# Reading an antibody interface with thioredoxin, change by change

The starting design is an antibody Fv modelled against a flowering-plant thioredoxin, where it sits across several loops and neighbouring helices.

Target sequence: MAAGEGQVIAPNSVDEWKQLFQKGVESNKLVVVDFTASWCGPCRFIAPILAEIAKKTPHVIVAKVDVDELKVLTAYCLLYCIPLYISQPVAAEFGVEAMPTFVFLKEGKEIDRVVGARKEELQAKITQHGTVVA

Starting design: VH: EVQLVESGGGLVQPGGSLRLSCAASGFTGPTYIAHWVRQAPGKGLEWVAGIILHWGKGYYADSVKGRFTISADTSKNTAYLQMNSLRAEDTAVYYCARGEGKDDAFFAYWGQGTLVTVSS VL: DIQMTQSPSSLSASVGDRVTITCRASQDVYGDLAWYQQKPGKAPKLLISWADRLQSGVPSRFSGSGSGTDFTLTISSLQPEDFATYYCQQSDDLLGTFGQGTKVEIK

Backbone model:
Amino acid sequence: MAAGEGQVIAPNSVDEWKQLFQKGVESNKLVVVDFTASWCGPCRFIAPILAEIAKKTPHVIVAKVDVDELKVLTAYCLLYCIPLYISQPVAAEFGVEAMPTFVFLKEGKEIDRVVGARKEELQAKITQHGTVVA
Amino acid sequence: EVQLVESGGGLVQPGGSLRLSCAASGFTGPTYIAHWVRQAPGKGLEWVAGIILHWGKGYYADSVKGRFTISADTSKNTAYLQMNSLRAEDTAVYYCARGEGKDDAFFAYWGQGTLVTVSS
Amino acid sequence: DIQMTQSPSSLSASVGDRVTITCRASQDVYGDLAWYQQKPGKAPKLLISWADRLQSGVPSRFSGSGSGTDFTLTISSLQPEDFATYYCQQSDDLLGTFGQGTKVEIK
């Protein structure tokens, strides 16, 4: 059992976020990202549930990213693909509209999401996408 | 001492526009969201809009969506409400409101209010 | 949208009475509920956050309870300065929805 498995990972810097994202790409593991905020009541409700899910599914990478922390430069393609760079929360890169939003990633690509503190849906999708192939 | 000061209210004809400002000062803890709440004469409180200050993302009540735009200039500690296509039912006292720290989700601080009257 | 319904719309009470005001949400708002007091011509004042957390400087005769969809504000012994309108508010979905208010009048 690797150290740190079965816990919710909270990147504290842009570099830590990028390393986590890259680790998810390289490992071929399901990555579940909880986009959250400290002022969000449903986020506080679901947080212990997510922590318990992380304990039960150590083969899934579970992370949380607070919308009031960590900004990244995001390139947008404008007319004739002239790049526009915008400093924005990581949540904005994923088109997050409400908190909490759980984004499911495989190989760096979003394959699913859960919007809201929907614990049954969250558990079901983690089981669905996190099934280990022996 | 925390202060929120609204300005920009006045009399305007239906279909017109107004821009409200809310200057904030005196906060010692973090603030995350700036809000506008209105109260029509003799009526209750109605939340109008909020903005996540770090993000610049705005949220709106259905009654104003598409007509009102909330914004902020964090370097000036000022939030704005651009009100377009005003209707008689928009007549109200408009308050800005904020929380601080762990209670940021709720409105511990309110301005004095600014009256908007939409009348022909 | 989450709908917030307060009951009663108004009440008359005497100094010293125990007053109970209820607030019902159309869906689970967990503990994301606040109570405000407003006097005529004044901005609202936050009394209680997180359903039951009394704000600094608010008299201990005020208390809040409830979770999920049903919430209660209680004034254990009404004082002359407590005659006002009271609002509940949820912030669970970022929309800050208020109840319609409960006016507490002197009898």
């Amino acid at each position: 059992m690797a150290a740190g498995e079965g816990q919710v990972i909270a990147p504290n810097s842009v570099d830590e976020w990028k390393q986590l994202f890259q680790k998810g790409v390289e490992s071929n593991k399901l990555v579940v990202v909880d986009f959250t905020a400290s002022w969000c009541g449903p986020c506080r409700f679901i947080a212990p549930i997510l922590a318990e899910i992380a304990k039960k599914t150590p083969h899934v990478i579970v992370a949380k990213v607070d919308v009031d922390e960590l900004k990244v430069l995001t390139a947008y393609c404008l007319l004739y693909c002239i790049p526009l760079y915008i400093s924005q929360p990581v949540a904005a890169e994923f088109g997050v509209e409400a908190m909490p939003t759980f984004v499911f990633l495989k190989e760096g690509k979003e394959i699913d999401r859960v919007v809201g503190a929907r614990k049954e849906e969250l558990q079901a999708k983690i089981t669905q996408h996190g099934t280990v192939v022996a | 001492e925390v202060q929120l000061v609204e300005s920009g209210g006045g009399l305007v004809q239906p279909g017109g526009s107004l821009r409200l400002s809310c200057a904030a000062s005196g906060f010692t803890g973090p603030t995350y969201i700036a809000h506008w709440v209105r109260q029509a004469p003799g009526k209750g409180l109605e939340w109008v809009a909020g903005i996540i200050l770090h993000w610049g993302k705005g949220y709106y009540a259905d009654s104003v969506k598409g007509r009102f735009t909330i914004s902020a200039d964090t370097s000036k500690n000022t939030a704005y409400l651009q009100m377009n296509s005003l209707r008689a039912e928009d007549t109200a006292v408009y308050y800005c409101a904020r929380g601080e720290g762990k209670d940021d989700a709720f409105f511990a601080y309110w301005g004095q209010g600014t009256l908007v009257t939409v009348s022909s | 949208d989450i709908q917030m319904t307060q009951s009663p719309s108004s009440l008359s009470a005497s100094v010293g009475d125990r007053v109970t005001i209820t607030c019902r949400a159309s869906q689970d708002v967990y503990g994301d509920l606040a109570w405000y007091q407003q006097k005529p011509g004044k901005a609202p004042k936050l009394l209680i956050s997180w359903a039951d957390r009394l704000q600094s400087g608010v008299p201990s005769r005020f208390s809040g309870s409830g979770s999920g969809t049903d919430f209660t504000l209680t004034i254990s012994s009404l004082q002359p300065e407590d005659f006002a309108t009271y609002y509940c508010q949820q912030s669970d979905d970022l929309l800050g929805t208020f109840g319609q208010g409960t006016k507490v009048e002197i009898k």

Binder residues carry H: for the heavy chain or L: for the light chain, and target residues have no prefix. Numbering runs sequentially along each chain and follows no antibody scheme.

The target's W39 is surrounded by H:Y32, H:I33, H:I52 and L:L94. CDR-H2 extends from D68 and K71 across a nonpolar patch to E97, while the light chain covers the helix bearing G41, P42, R44 and F45. All structures and binding effects described here are computed, and none is measured. Each variant alters the incumbent, meaning the best design so far, and is compared with it.

## 1. H:Y59T

H:Y59, in CDR-H2, hydrogen-bonds to the backbone of E97. Is H:Y59T likely to harm binding?

Yes, it is predicted to be very harmful, and the starting design stays. The variant cannot be placed reliably on the target. Threonine keeps a hydroxyl, but probably holds it too near its own backbone to reach E97.

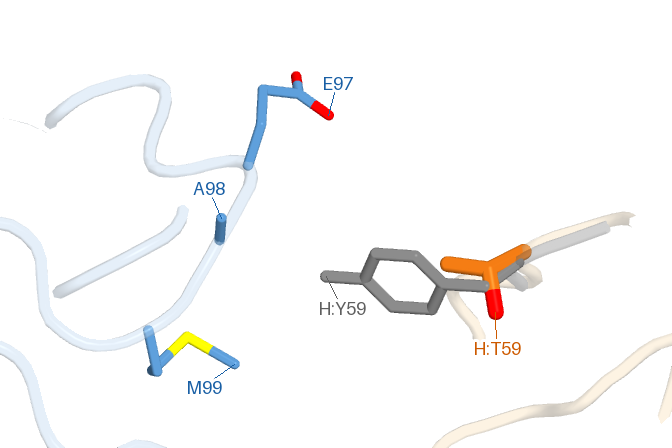
H:Y59T is laid onto the earlier design's pose beside E97, A98 and M99, with the old side chain gray, the new one orange and target residues blue. These views use one predicted model apiece and draw its polar contacts as dashes; the text goes by what most predictions agree on, which may be fewer bonds.

## 2. H:H54S

H:H54, also in CDR-H2, rests against D68 and K71 and makes a backbone hydrogen bond to K71. What would you expect H:H54S to do to binding strength, if anything?

It probably strengthens it, and this variant becomes the incumbent. Serine keeps the backbone bond and adds a hydrogen bond to D68. A small hydroxyl donor seems to suit that carboxylate better than a bulky imidazole does.

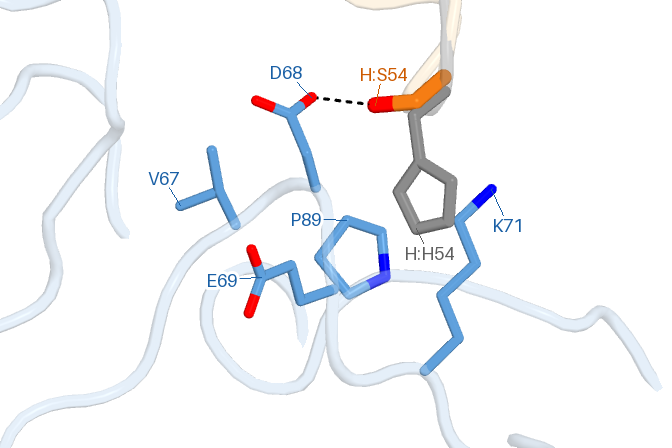
H:H54S is shown with V67, D68, E69, K71 and P89.

## 3. H:Y59H

In the incumbent, H:Y59 lies against E97 as well as bonding to its backbone. Would you estimate that H:Y59H improves, impairs or maintains binding?

It likely impairs it, so tyrosine stays. Histidine only grazes E97 and makes no hydrogen bond there, and L:D32 loses its packing against G41. Together with threonine, this suggests that the position needs tyrosine's reach as well as a polar group.

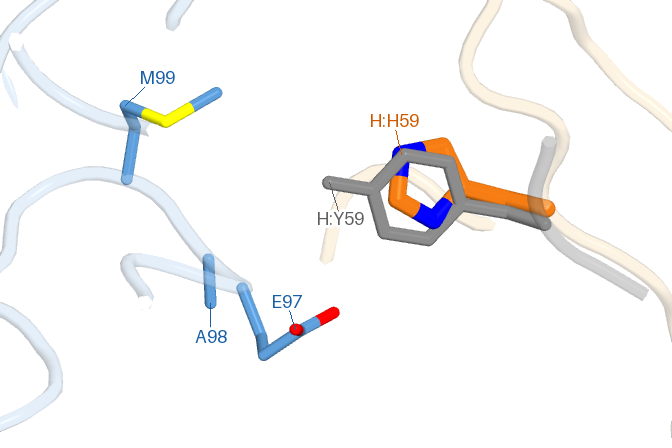
H:Y59H is shown with E97, A98 and M99.

## 4. H:W55F

H:W55 in CDR-H2 covers the nonpolar patch of V67, P89, A91, A92 and M99. Is H:W55F likely to be harmful to binding?

Yes, the predicted harm is large, and the change is dropped. No dependable bound arrangement emerges. Phenylalanine is aromatic too, but its smaller ring presumably cannot span the patch as the indole does.

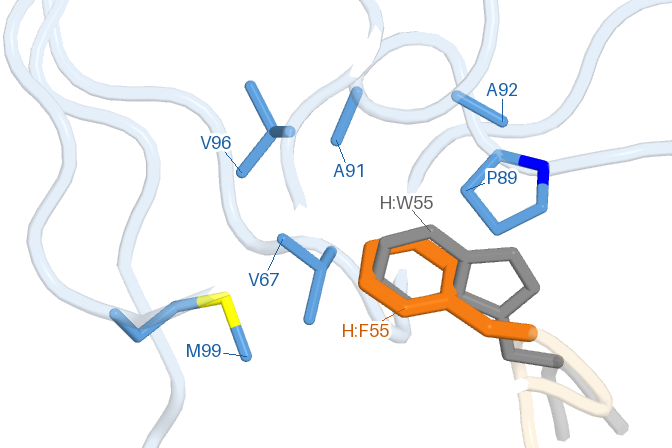
H:W55F is shown with V67, P89, A91, A92, V96 and M99.

## 5. H:Y32N

H:Y32 in CDR-H1 leans on W39 and D68. What effect, if any, would you expect from H:Y32N?

It probably weakens binding greatly, and the incumbent stands. The modelled complex is too uncertain to show new contacts. A short amide may be a poor substitute for a broad ring beside the target's tryptophan.

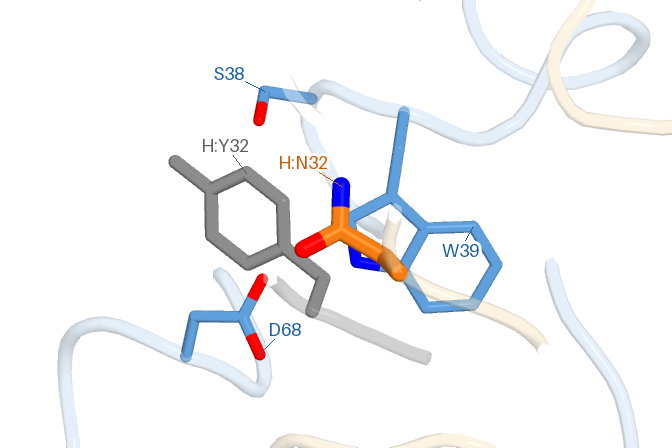
H:Y32N is shown with S38, W39 and D68.

## 6. H:Y32P

H:Y32P puts proline in place of the same tyrosine next to W39 and D68. Does it improve, impair or maintain binding, in your estimate?

It likely impairs binding severely and is not kept. Again there is no trustworthy placement. Proline's ring offers no aromatic face, and its constrained backbone could also distort the loop.

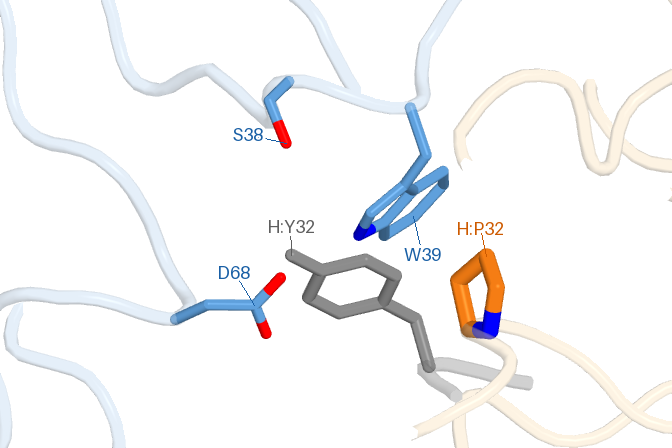
H:Y32P is shown with S38, W39 and D68.

## 7. H:I33V

The neighbouring CDR-H1 residue, H:I33, touches W39. Is H:I33V likely to hurt binding?

No, it is likely about neutral, and the incumbent keeps isoleucine. Valine still meets W39, so isoleucine's extra carbon appears to contribute little.

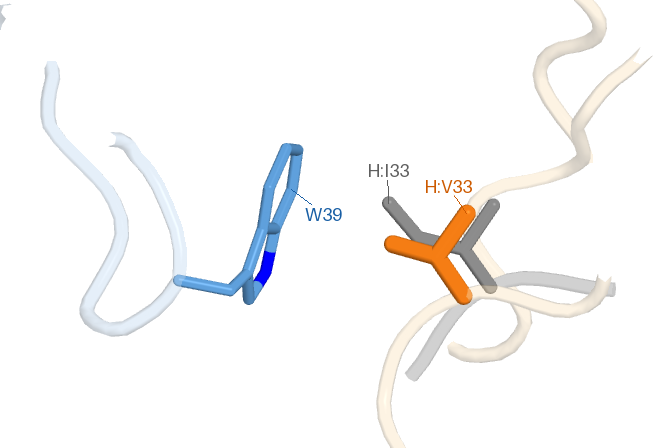
H:I33V is shown with W39.

## 8. H:Y32V

H:Y32V replaces the tyrosine contacting W39 and D68 with a branched nonpolar residue. What would you expect this to do to binding?

It probably weakens it sharply, so tyrosine remains. This variant also lacks a credible bound position. With asparagine, proline and valine all faring poorly, the likeliest reading is that tyrosine's size and flat ring matter, though its hydroxyl may contribute too.

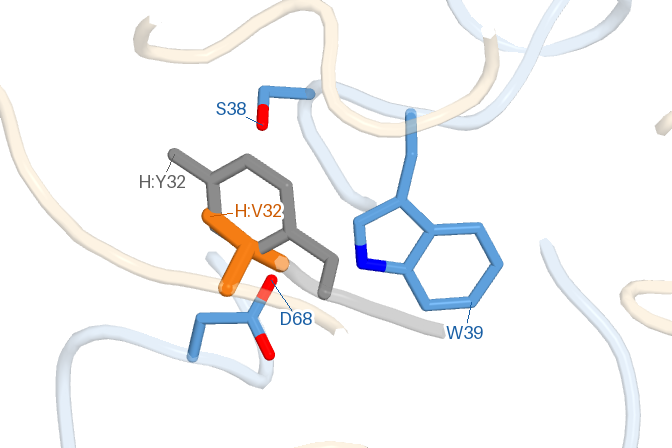
H:Y32V is shown with S38, W39 and D68.

## 9. H:D104S

H:D104 in CDR-H3 makes only glancing contact with W39. Would you estimate that H:D104S improves, impairs or maintains binding?

It likely improves it, and joins H:H54S in the incumbent. Serine settles against W39. Aspartate is costly to strip of water, so a small neutral residue may approach the indole more easily. Elsewhere, L:R53 comes near R44, a potentially repulsive pairing of positive charges.

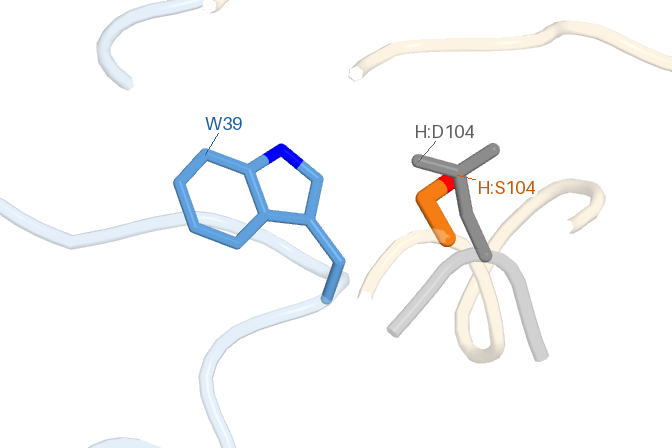
H:D104S is shown with W39.

## 10. L:D92W

L:D92 in CDR-L3 sits against P42, near the start of a target helix. Is L:D92W likely to harm binding?

No, predicted binding is about the same, and the change is not carried forward. Tryptophan touches G41, P42 and F45. Meanwhile, H:W55 trades contact with A91 for V96, and L:R53 is no longer close to R44. These contacts look helpful on balance and do not explain the lack of gain.

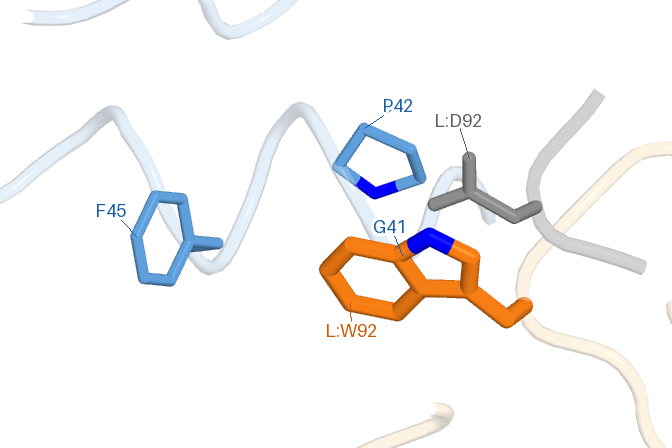
L:D92W is shown with G41, P42 and F45.

## 11. L:D92S

L:D92S swaps that same aspartate beside P42 for serine. What, if anything, should happen to binding strength?

It probably increases, and the incumbent takes on this change. Serine keeps the P42 contact, H:W55 gains V96, and L:D32 recovers the hydrogen bond to the G41 backbone seen in the starting design. H:S54 loses its packing against D68 but still hydrogen-bonds to it. Tryptophan also removes the charge without a gain, so serine's small size may help the surrounding contacts settle.

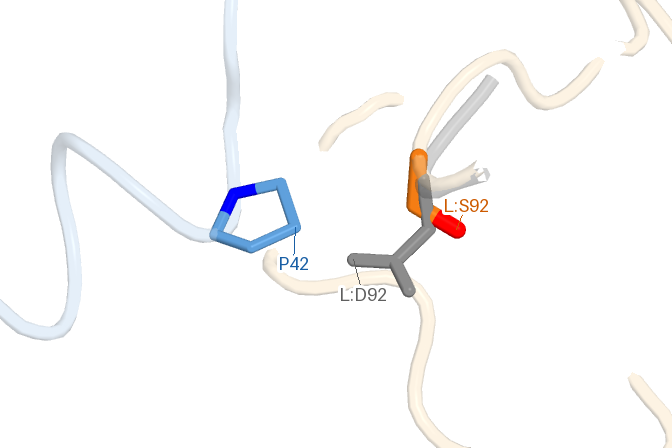
L:D92S is shown with P42.

## 12. H:I33V

H:I33 still touches W39, now in a design carrying H:H54S/H:D104S/L:D92S. In this setting, would H:I33V improve, impair or maintain binding?

It likely maintains it, leaving the incumbent unchanged. Valine again preserves the W39 contact, which suggests that either branched side chain supplies enough surface.

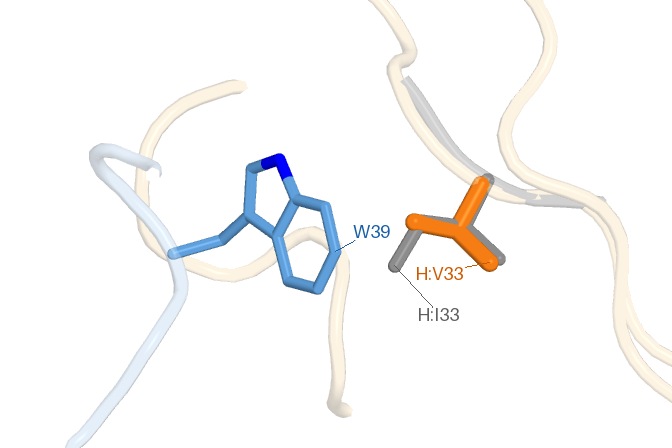
H:I33V is shown beside W39.

## 13. H:K57Y

H:K57 in CDR-H2 lies along E97 and forms a salt bridge with it. Is H:K57Y likely to be harmful to binding?

Yes, it is likely very harmful, and lysine stays. Tyrosine still touches E97, but the salt bridge disappears, as does the hydrogen bond from H:Y59 to the E97 backbone. Packing alone apparently cannot replace these polar interactions.

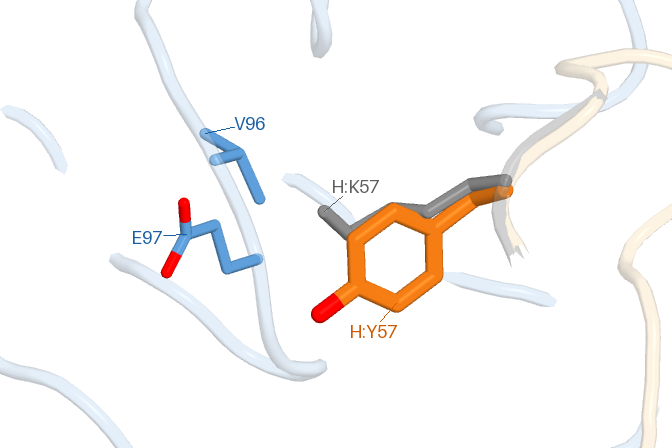
H:K57Y is shown with V96 and E97.

## 14. L:D32L

L:D32 in CDR-L1 hydrogen-bonds to the backbone of G41. What would you expect L:D32L to do to binding?

It probably weakens it greatly, and the incumbent holds. The prediction leaves the variant's position unresolved. Aspartate is well suited to accepting a bond from an exposed backbone amide at the start of a helix. Leucine has a similar branched shape, but would presumably leave that group without a partner.

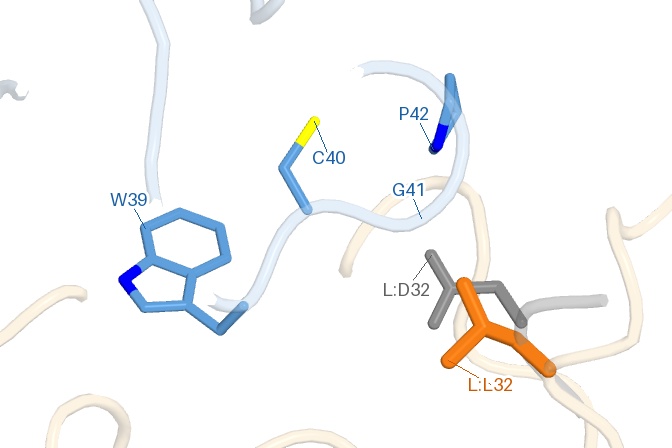
L:D32L is shown with W39, C40, G41 and P42.

## The resulting design and what the target favors

The best design overall carries H:H54S/H:D104S/L:D92S. It is predicted to bind far better than the start, and its interface is modelled with confidence.

Final design: VH: EVQLVESGGGLVQPGGSLRLSCAASGFTGPTYIAHWVRQAPGKGLEWVAGIILSWGKGYYADSVKGRFTISADTSKNTAYLQMNSLRAEDTAVYYCARGEGKDSAFFAYWGQGTLVTVSS VL: DIQMTQSPSSLSASVGDRVTITCRASQDVYGDLAWYQQKPGKAPKLLISWADRLQSGVPSRFSGSGSGTDFTLTISSLQPEDFATYYCQQSSDLLGTFGQGTKVEIK

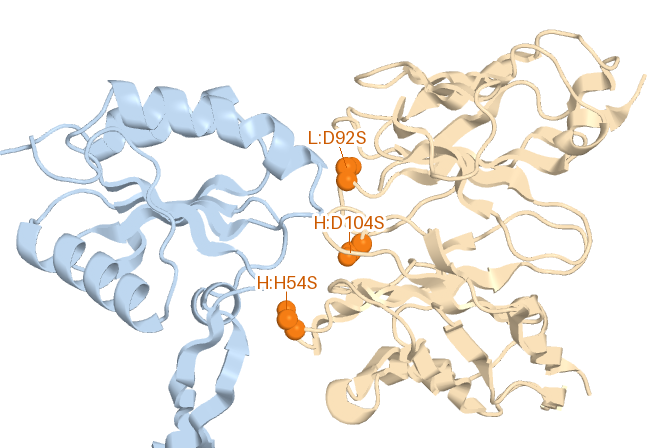
The whole final complex is shown with the target pale blue, the binder pale orange and the side chains that differ from the start as orange spheres.

The predictions favor large aromatic residues at two sites: tyrosine at H:32 against W39 and D68, and tryptophan at H:55 across the patch that includes V67, P89 and M99. H:33 accepts isoleucine or valine beside W39. H:I52, L:W50 and L:L94 also touch W39, and L:Y30 lies on the adjacent helix, but no variant tests them.

The favored polar partners are specific: lysine at H:57 for the charge of E97, tyrosine at H:59 to reach its backbone, and aspartate at L:32 for the backbone of G41. Serine is preferred at H:54 beside D68, at H:104 beside W39 and at L:92 beside P42.

The predictions argue against shrinking the aromatic anchors, giving up the salt bridge or backbone hydrogen bonds, and placing aspartate at H:104 or L:92. They also show that a bigger side chain with more contacts need not bring a gain.